Engineer: The target is an XRE family transcriptional regulator, or possibly one domain of it: MKTAIDERILSLPRYLKKNGKIKRIQEFYDEVGISKQRFNKIKKQDISDINAHFTVEQIHKIGKAYDIDFNWIFGRADAEIKTKSKQ

The starting nanobody, numbered sequentially along its chain, is: QVQLQESGGGLEQPGGSLRLSCATSGVISDFDVVGWYRQAPGKQRELVATFLDEDTTEYADFVEGRFTISRDNAKNTVYLQMNGLRPEDTAVYYCHARLRPPFLPRSLHYWGQGTQVTVSS

Predicted structure:
């Protein structure tokens, strides 16, 4: 069962690579503390009957490591994918 | 809008081979999932083989090593090499792609029109 939070995080490795924030997708897996196999299991949640999700600790690592706005990750209206917002 | 077009189906004898092709109008490396499903008459559509990323594939158990999925990024085409064909492989084979836009919390799914594979006993 997919969630908007998982969908946003699943989009990040390609986005980060295209924008020069990482050179290899493996860097994302290492930083988040997730295996490629586990990431792909979460990726399959809308094409199979998989109930796998990112953990709160993984979400926290993503926001800290790449300065991703937590408001964007959690789907607050009008947030954009970008580095951590200025408060 | 992504369009998918399958080709390469046909009639084959048991033990024979076919190679299916799926040409995409999009950039194939932008898909986070691209692969093949099949649907036999009276059955539900089922996964045959798919890429989960450029280097990771998944096959259904019934494939039993007989089929190989591959891709040509320069041609935006995905292939299914089918060897050791059996009558139970008879089905319409569909190309499937999933695009996950980085700005939206949802996936977009695209399907081809299908190509018939028939294996006569």
């Amino acid at each position: 069962m997919k969630t908007a939070i998982d969908e946003r995080i699943l989009s990040l490795p390609r986005y980060l690579k295209k924008n020069g924030k990482i050179k290899r997708i493996q860097e994302f897996y290492d930083e988040v503390g997730i295996s490629k196999q586990r990431f792909n299991k979460i990726k399959k949640q809308d094409i199979s009957d998989i109930n796998a999700h990112f953990t709160v600790e993984q979400i926290h690592k993503i926001g800290k490591a790449y300065d991703i706005d937590f408001n964007w990750i959690f789907g607050r209206a009008d947030a954009e994918i970008k580095t951590k917002s200025k408060q | 809008q992504v369009q998918l077009q399958e080709s390469g189906g046909g009639l084959e004898q048991p033990g024979g081979s076919l190679r299916l092709s799926c040409a995409t109008s999009g950039v194939i490396s932008d898909f986070d999932v691209v692969g093949w499903y099949r649907q036999a008459p009276g059955k539900q559509r089922e996964l045959v083989a798919t890429f989960l990323d450029e280097d990771t594939t998944e096959y259904a158990d019934f494939v039993e090593g007989r089929f190989t999925i591959s891709r040509d990024n320069a041609k935006n085409t995905v292939y299914l090499q089918m060897n050791g064909l059996r009558p139970e492989d008879t089905a319409v084979y569909y190309c499937h792609a999933r695009l996950r836009p980085p700005f939206l919390p949802r996936s977009l799914h695209y399907w081809g029109q299908g190509t018939q594979v028939t294996v006569s006993s």

Analyst: All structures and outcomes here are computed predictions, untested by experiment.

Engineer: What does D32->R do in the nanobody's CDR1?

Analyst: The starting design has no reliable pose, so D32 has no assignable contacts. The mutation is predicted to impair binding. The pose stays uncertain, leaving the cause unclear.

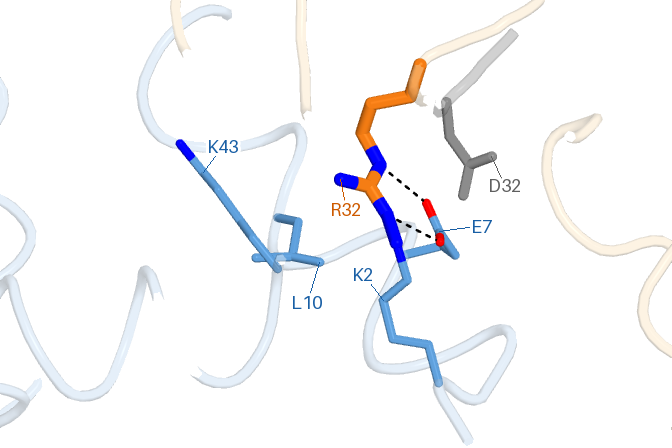
D32->R near target K2, E7, L10 and K43, with the old binder overlaid on the new pose (old side chain gray, new orange, target blue). In every panel, a dashed line is a polar contact in that particular model; the text counts only contacts that most of the models share.

Engineer: And P101->N in CDR3, where the contacts are also unknown?

Analyst: That is predicted to improve binding greatly, and it becomes the parent sequence. A credible pose emerges, yet N101 only grazes target S11. Removing proline may let the loop take a better shape.

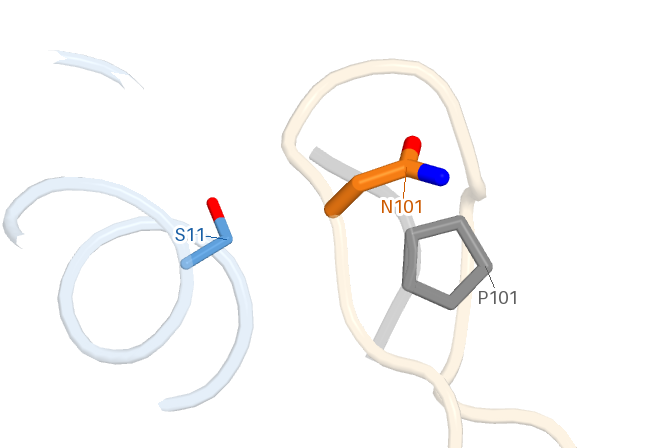
P101->N beside target S11.

Engineer: In CDR2, D53 forms a salt bridge with target K36. What about D53->Y?

Analyst: It is predicted to impair binding. The nanobody docks differently, with Y53 against target E7, L10 and S11. Losing the charge pair probably removes an anchor.

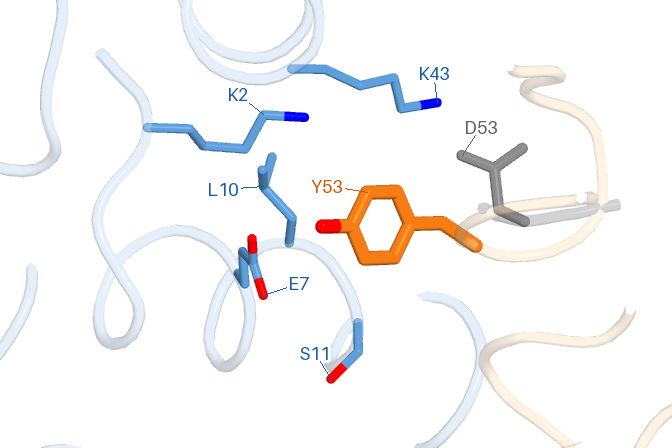
D53->Y with target K2, E7, L10, S11 and K43, the old binder overlaid on the new pose.

Engineer: Nearby, T56 hydrogen-bonds to target K36. Does T56->S matter?

Analyst: Predicted binding is essentially unchanged, so T56 stays. Serine keeps the hydroxyl and the bond, suggesting the methyl group is dispensable.

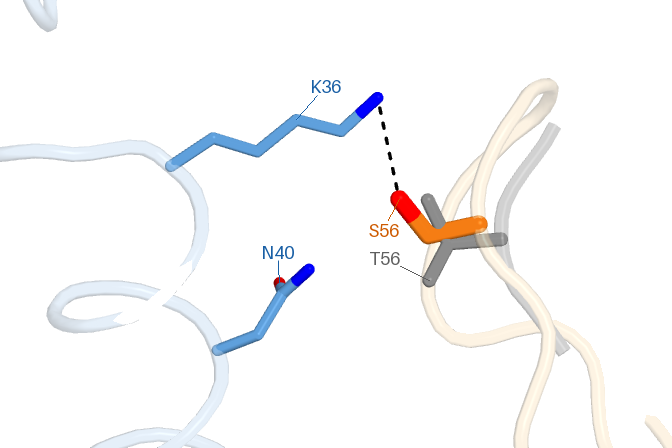
T56->S near target K36 and N40.

Engineer: How about S107->Y, where the CDR3 serine hydrogen-bonds to target D46?

Analyst: It is predicted to impair binding severely. No reliable pose remains, perhaps because the ring is too bulky here.

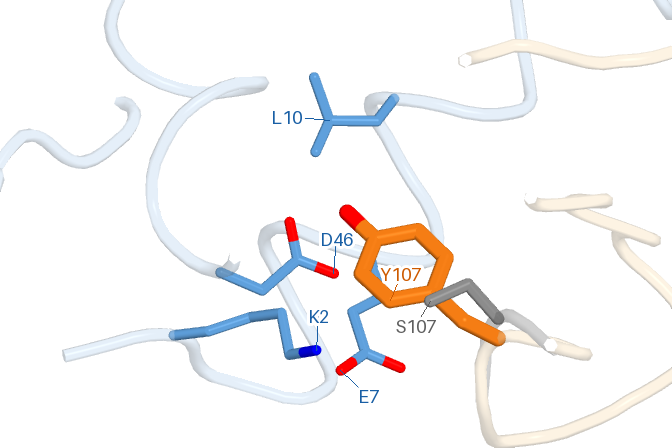
S107->Y with target K2, E7, L10 and D46.

Engineer: D32 now rests against target K43, with a backbone hydrogen bond too. What does D32->E do?

Analyst: Predicted binding holds level, and the parent sequence stands. E32 keeps the packing but not the bond. Meanwhile D53 gains a hydrogen bond to target N40 and F103 meets target I81, possibly compensating.

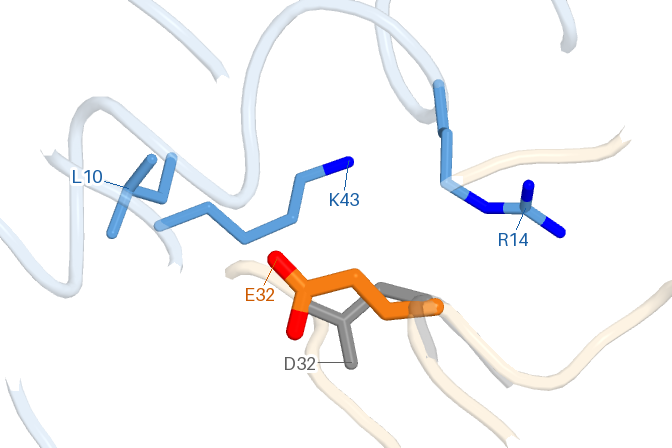
D32->E with target L10, R14 and K43.

Engineer: L52 in CDR2 lies against target N40 and K44 and makes a backbone hydrogen bond with K43. And L52->Q?

Analyst: That is predicted to impair binding sharply, and the pose becomes uncertain. Leucine likely covers the hydrocarbon stem of K44 better than a polar amide can.

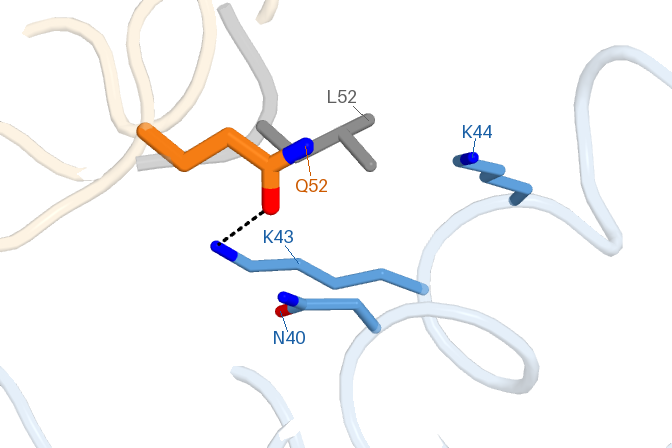
L52->Q with target N40, K43 and K44.

Engineer: Take D53->E + R100->K. D53 pairs with target K36, while R100 in CDR3 forms salt bridges with target E7 and D46 and lies against L10 and S11.

Analyst: Together they are predicted to impair binding heavily, leaving no dependable pose. Both charges are preserved, so reach and shape probably matter, though neither mutation can be blamed alone.

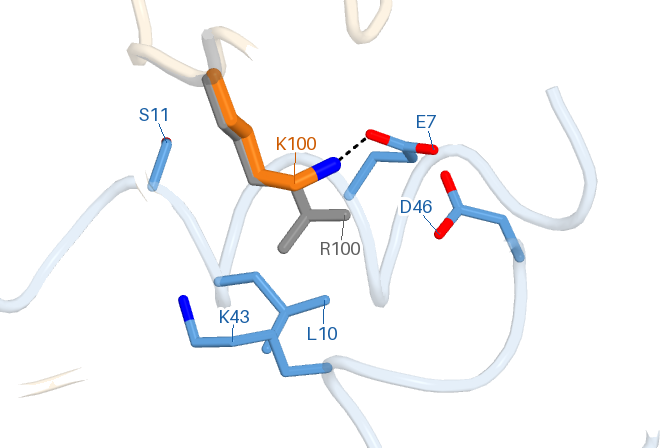
R100->K with target E7, L10, S11, K43 and D46.

Engineer: What of F31->L + R98->L? F31 in CDR1 makes a backbone hydrogen bond with target R14. R98 in CDR3 packs and forms a salt bridge with target D46, and bonds to K43's backbone.

Analyst: The pair is predicted to improve binding and enters the parent sequence. L31 keeps its bond, while L98 keeps only the packing. D32 trades its backbone bond for salt bridges with target R14 and K43, although R100 now sits near the like-charged target K2. The new bridges may explain the gain, but the credit is joint.

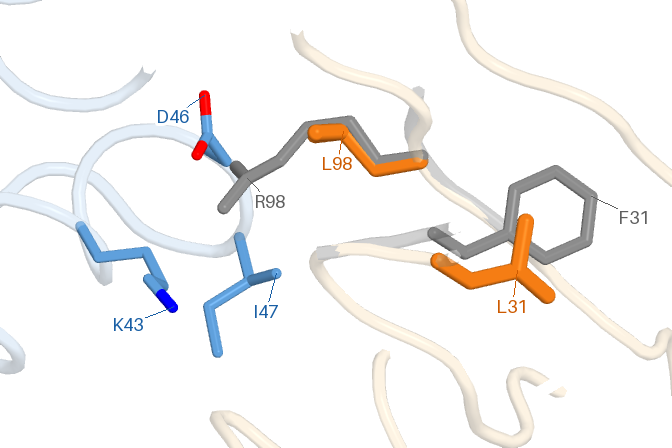
R98->L and F31->L with target K43, D46 and I47.

Engineer: P102 in CDR3 nestles against target Y15, W72 and I81. How does P102->R fare?

Analyst: It is predicted to impair binding. Arginine retains Y15 and I81 and makes a backbone hydrogen bond with W72, but F103 loses target Y15, among other shifts. This hydrophobic patch seems to prefer a compact ring.

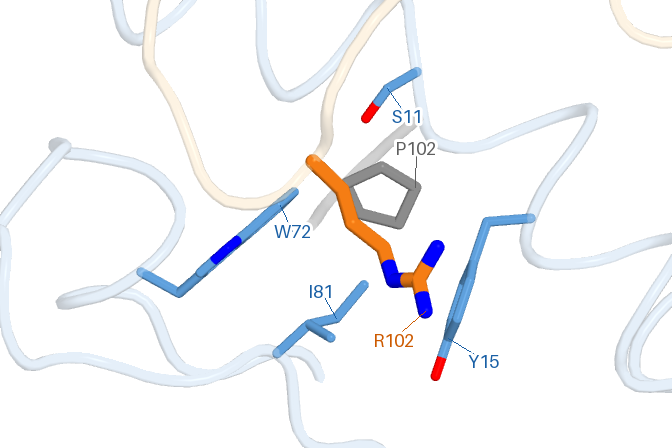
P102->R with target S11, Y15, W72 and I81.

Engineer: E58 in CDR2 leans on target K44 and forms a salt bridge with it. What about E58->D?

Analyst: Predicted binding barely moves, so E58 remains. The shorter acid keeps the bridge without the packing, suggesting charge matters most.

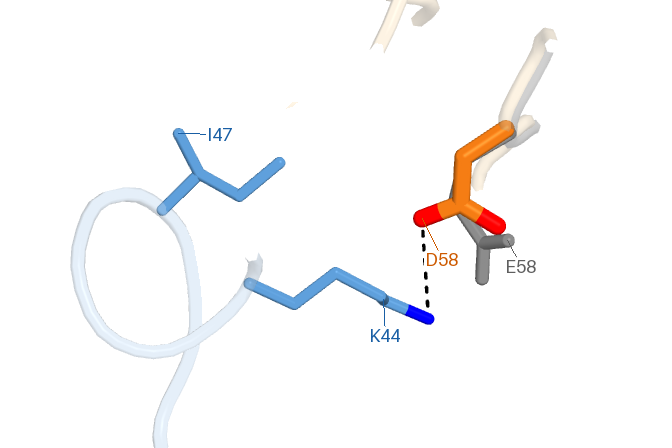
E58->D near target K44 and I47.

Engineer: And V33->I, where the CDR1 valine touches target K43?

Analyst: This is predicted to improve binding and is carried forward. I33 reaches target D46 as well, while E58 gains packing with target I47 and R100 with E7. The extra carbon plausibly fills spare room.

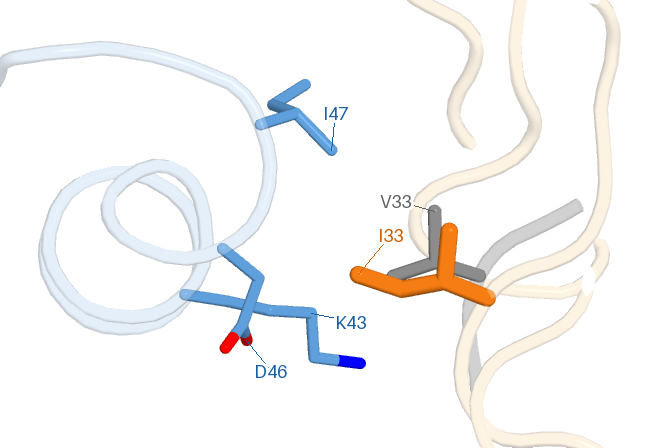
V33->I with target K43, D46 and I47.

Engineer: S29 in CDR1 only brushes target R14. What does S29->E give?

Analyst: No real change in predicted binding, so S29 stays. E29 makes a backbone hydrogen bond with R14, but its charge finds no partner.

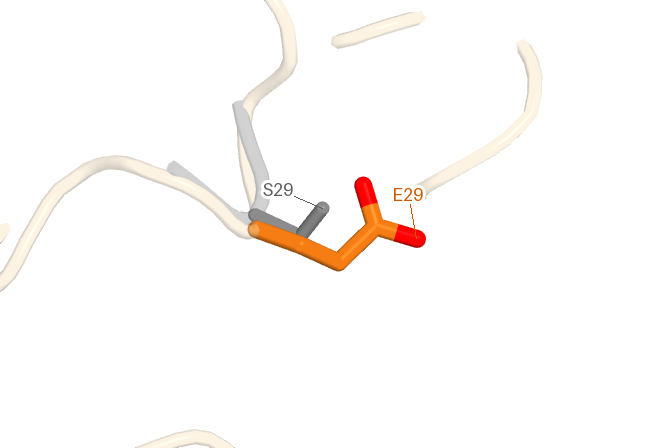
Close-up of S29->E, with no target residue near enough to draw.

Engineer: N101 has just that light contact with target S11. What about N101->Y?

Analyst: Tyrosine is predicted to impair binding. It still only skims S11, and the packing gained with I33 disappears. Its bulk may disturb the loop while adding no grip.

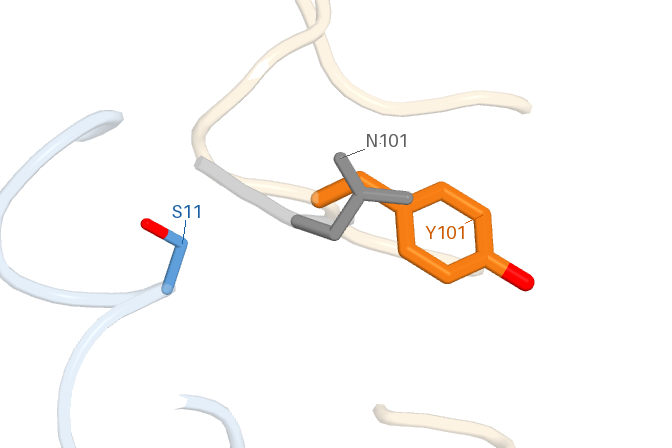
N101->Y beside target S11.

Engineer: S107 now hydrogen-bonds to target E7, through both side chain and backbone. And S107->P?

Analyst: It is predicted to improve binding, and joins the parent sequence. P107 packs against E7 instead, and D32 against target K43, though the packing gained with I33 is lost. The contacts hardly explain the gain; proline may steady the loop without tyrosine's bulk.

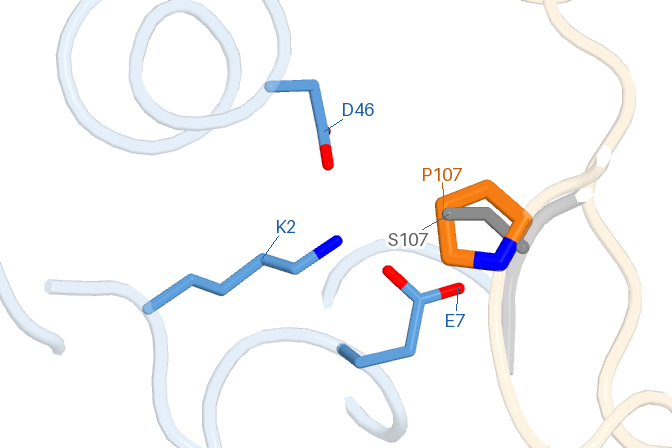
S107->P with target K2, E7 and D46.

Engineer: What about I33->P + P107->A, which currently rest on target K43 and E7 respectively?

Analyst: The combination is predicted to impair binding badly. P33 still meets K43, but A107 scarcely reaches E7 and L31 loses its bond to target R14. Either mutation could be reshaping its loop.

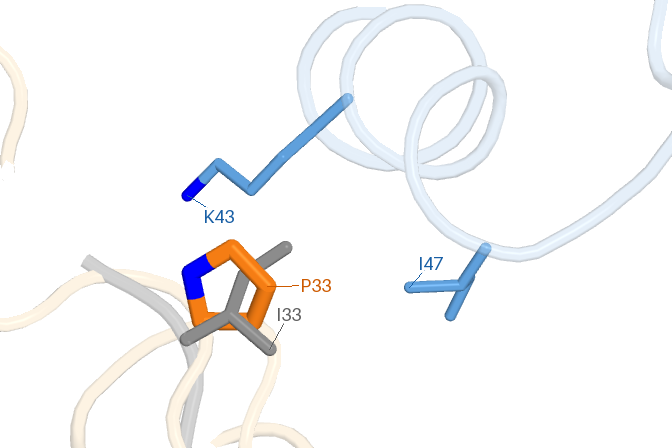
I33->P with target K43 and I47.

Engineer: D55 in CDR2 is only just in contact with target K36. Does D55->A register?

Analyst: Predicted binding is about the same, and D55 is retained. Alanine makes no lasting contact, so this position probably contributes little.

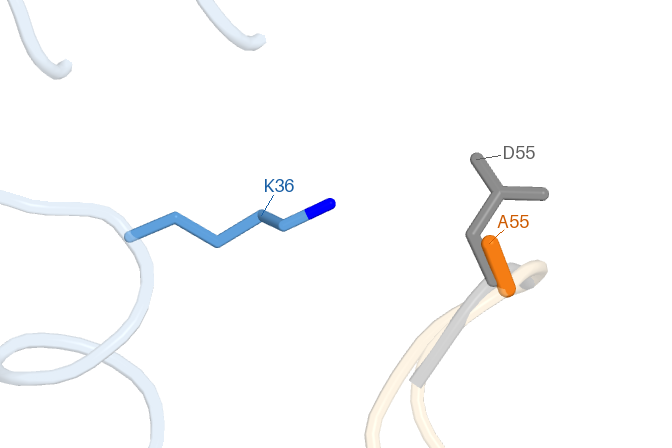
D55->A near target K36.

Engineer: D53 holds target K36 by a salt bridge and N40 by a hydrogen bond. What happens with D53->R?

Analyst: It is predicted to impair binding strongly. Both links vanish, and R53 merely brushes target I25, Y29, N40 and K43. L52 also loses N40, and D32 approaches the like-charged target D46. A positive charge likely fits poorly among these lysines.

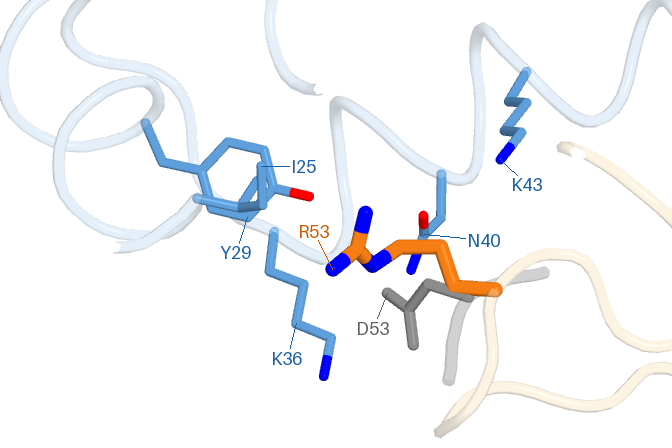
D53->R with target I25, Y29, K36, N40 and K43.

Engineer: And R100->P? R100 bridges target E7 and D46 and packs against L10 and S11, but is also close to K2's positive charge.

Analyst: That is predicted to impair binding by a wide margin. P100 lies against target S11 and R14, and P102 gains a backbone hydrogen bond with target W72, but both salt bridges disappear. They probably outweigh any repulsion from K2.

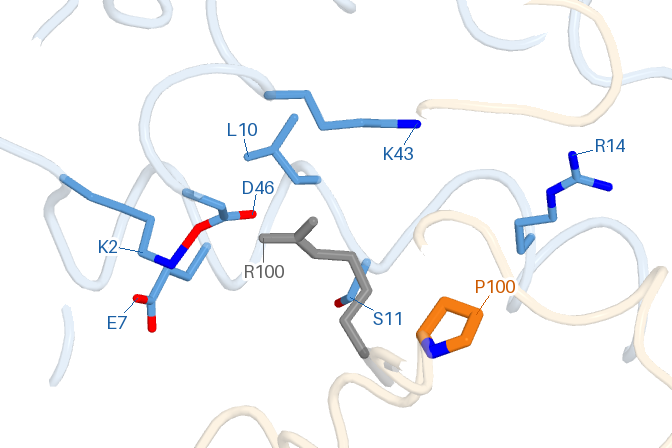
R100->P with target K2, E7, L10, S11, R14, K43 and D46.

Engineer: Which design comes out best overall?

Analyst: The one carrying F31->L + V33->I + R98->L + P101->N + S107->P. It has a confidently modelled interface and is predicted to bind far better than the start: QVQLQESGGGLEQPGGSLRLSCATSGVISDLDIVGWYRQAPGKQRELVATFLDEDTTEYADFVEGRFTISRDNAKNTVYLQMNGLRPEDTAVYYCHALLRNPFLPRPLHYWGQGTQVTVSS

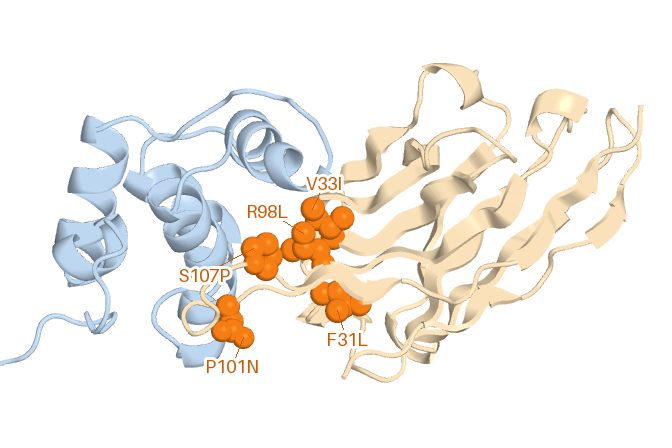
The final complex, with the target pale blue, the binder pale orange and side chains that differ from the start as orange spheres.

Engineer: So what does this target want from a binder?

Analyst: The predictions favor acids facing its basic residues: binder D53 at K36, D32 at R14 and K43, and E58 at K44. D30 also pairs with target K18, though no trial varies it. Either acid serves at binder positions 32 and 58. The target's acidic E7 and D46 call for arginine at 100.

Nonpolar side chains complete the modelled fit: binder L52 against N40 and K44, I33 against K43, and P102 against Y15, W72 and I81, with F103 also on Y15. L31 and L98 are supported only as a pair. In CDR3, the predictions favor asparagine at 101 and proline at 107, probably for loop shape, while the mutations tried at 29, 55 and 56 matter little.

They disfavor arginine at binder positions 53 and 102, and less certainly 32, along with tyrosine at 53, 101 or 107, glutamine at 52, and proline at 100 or 101.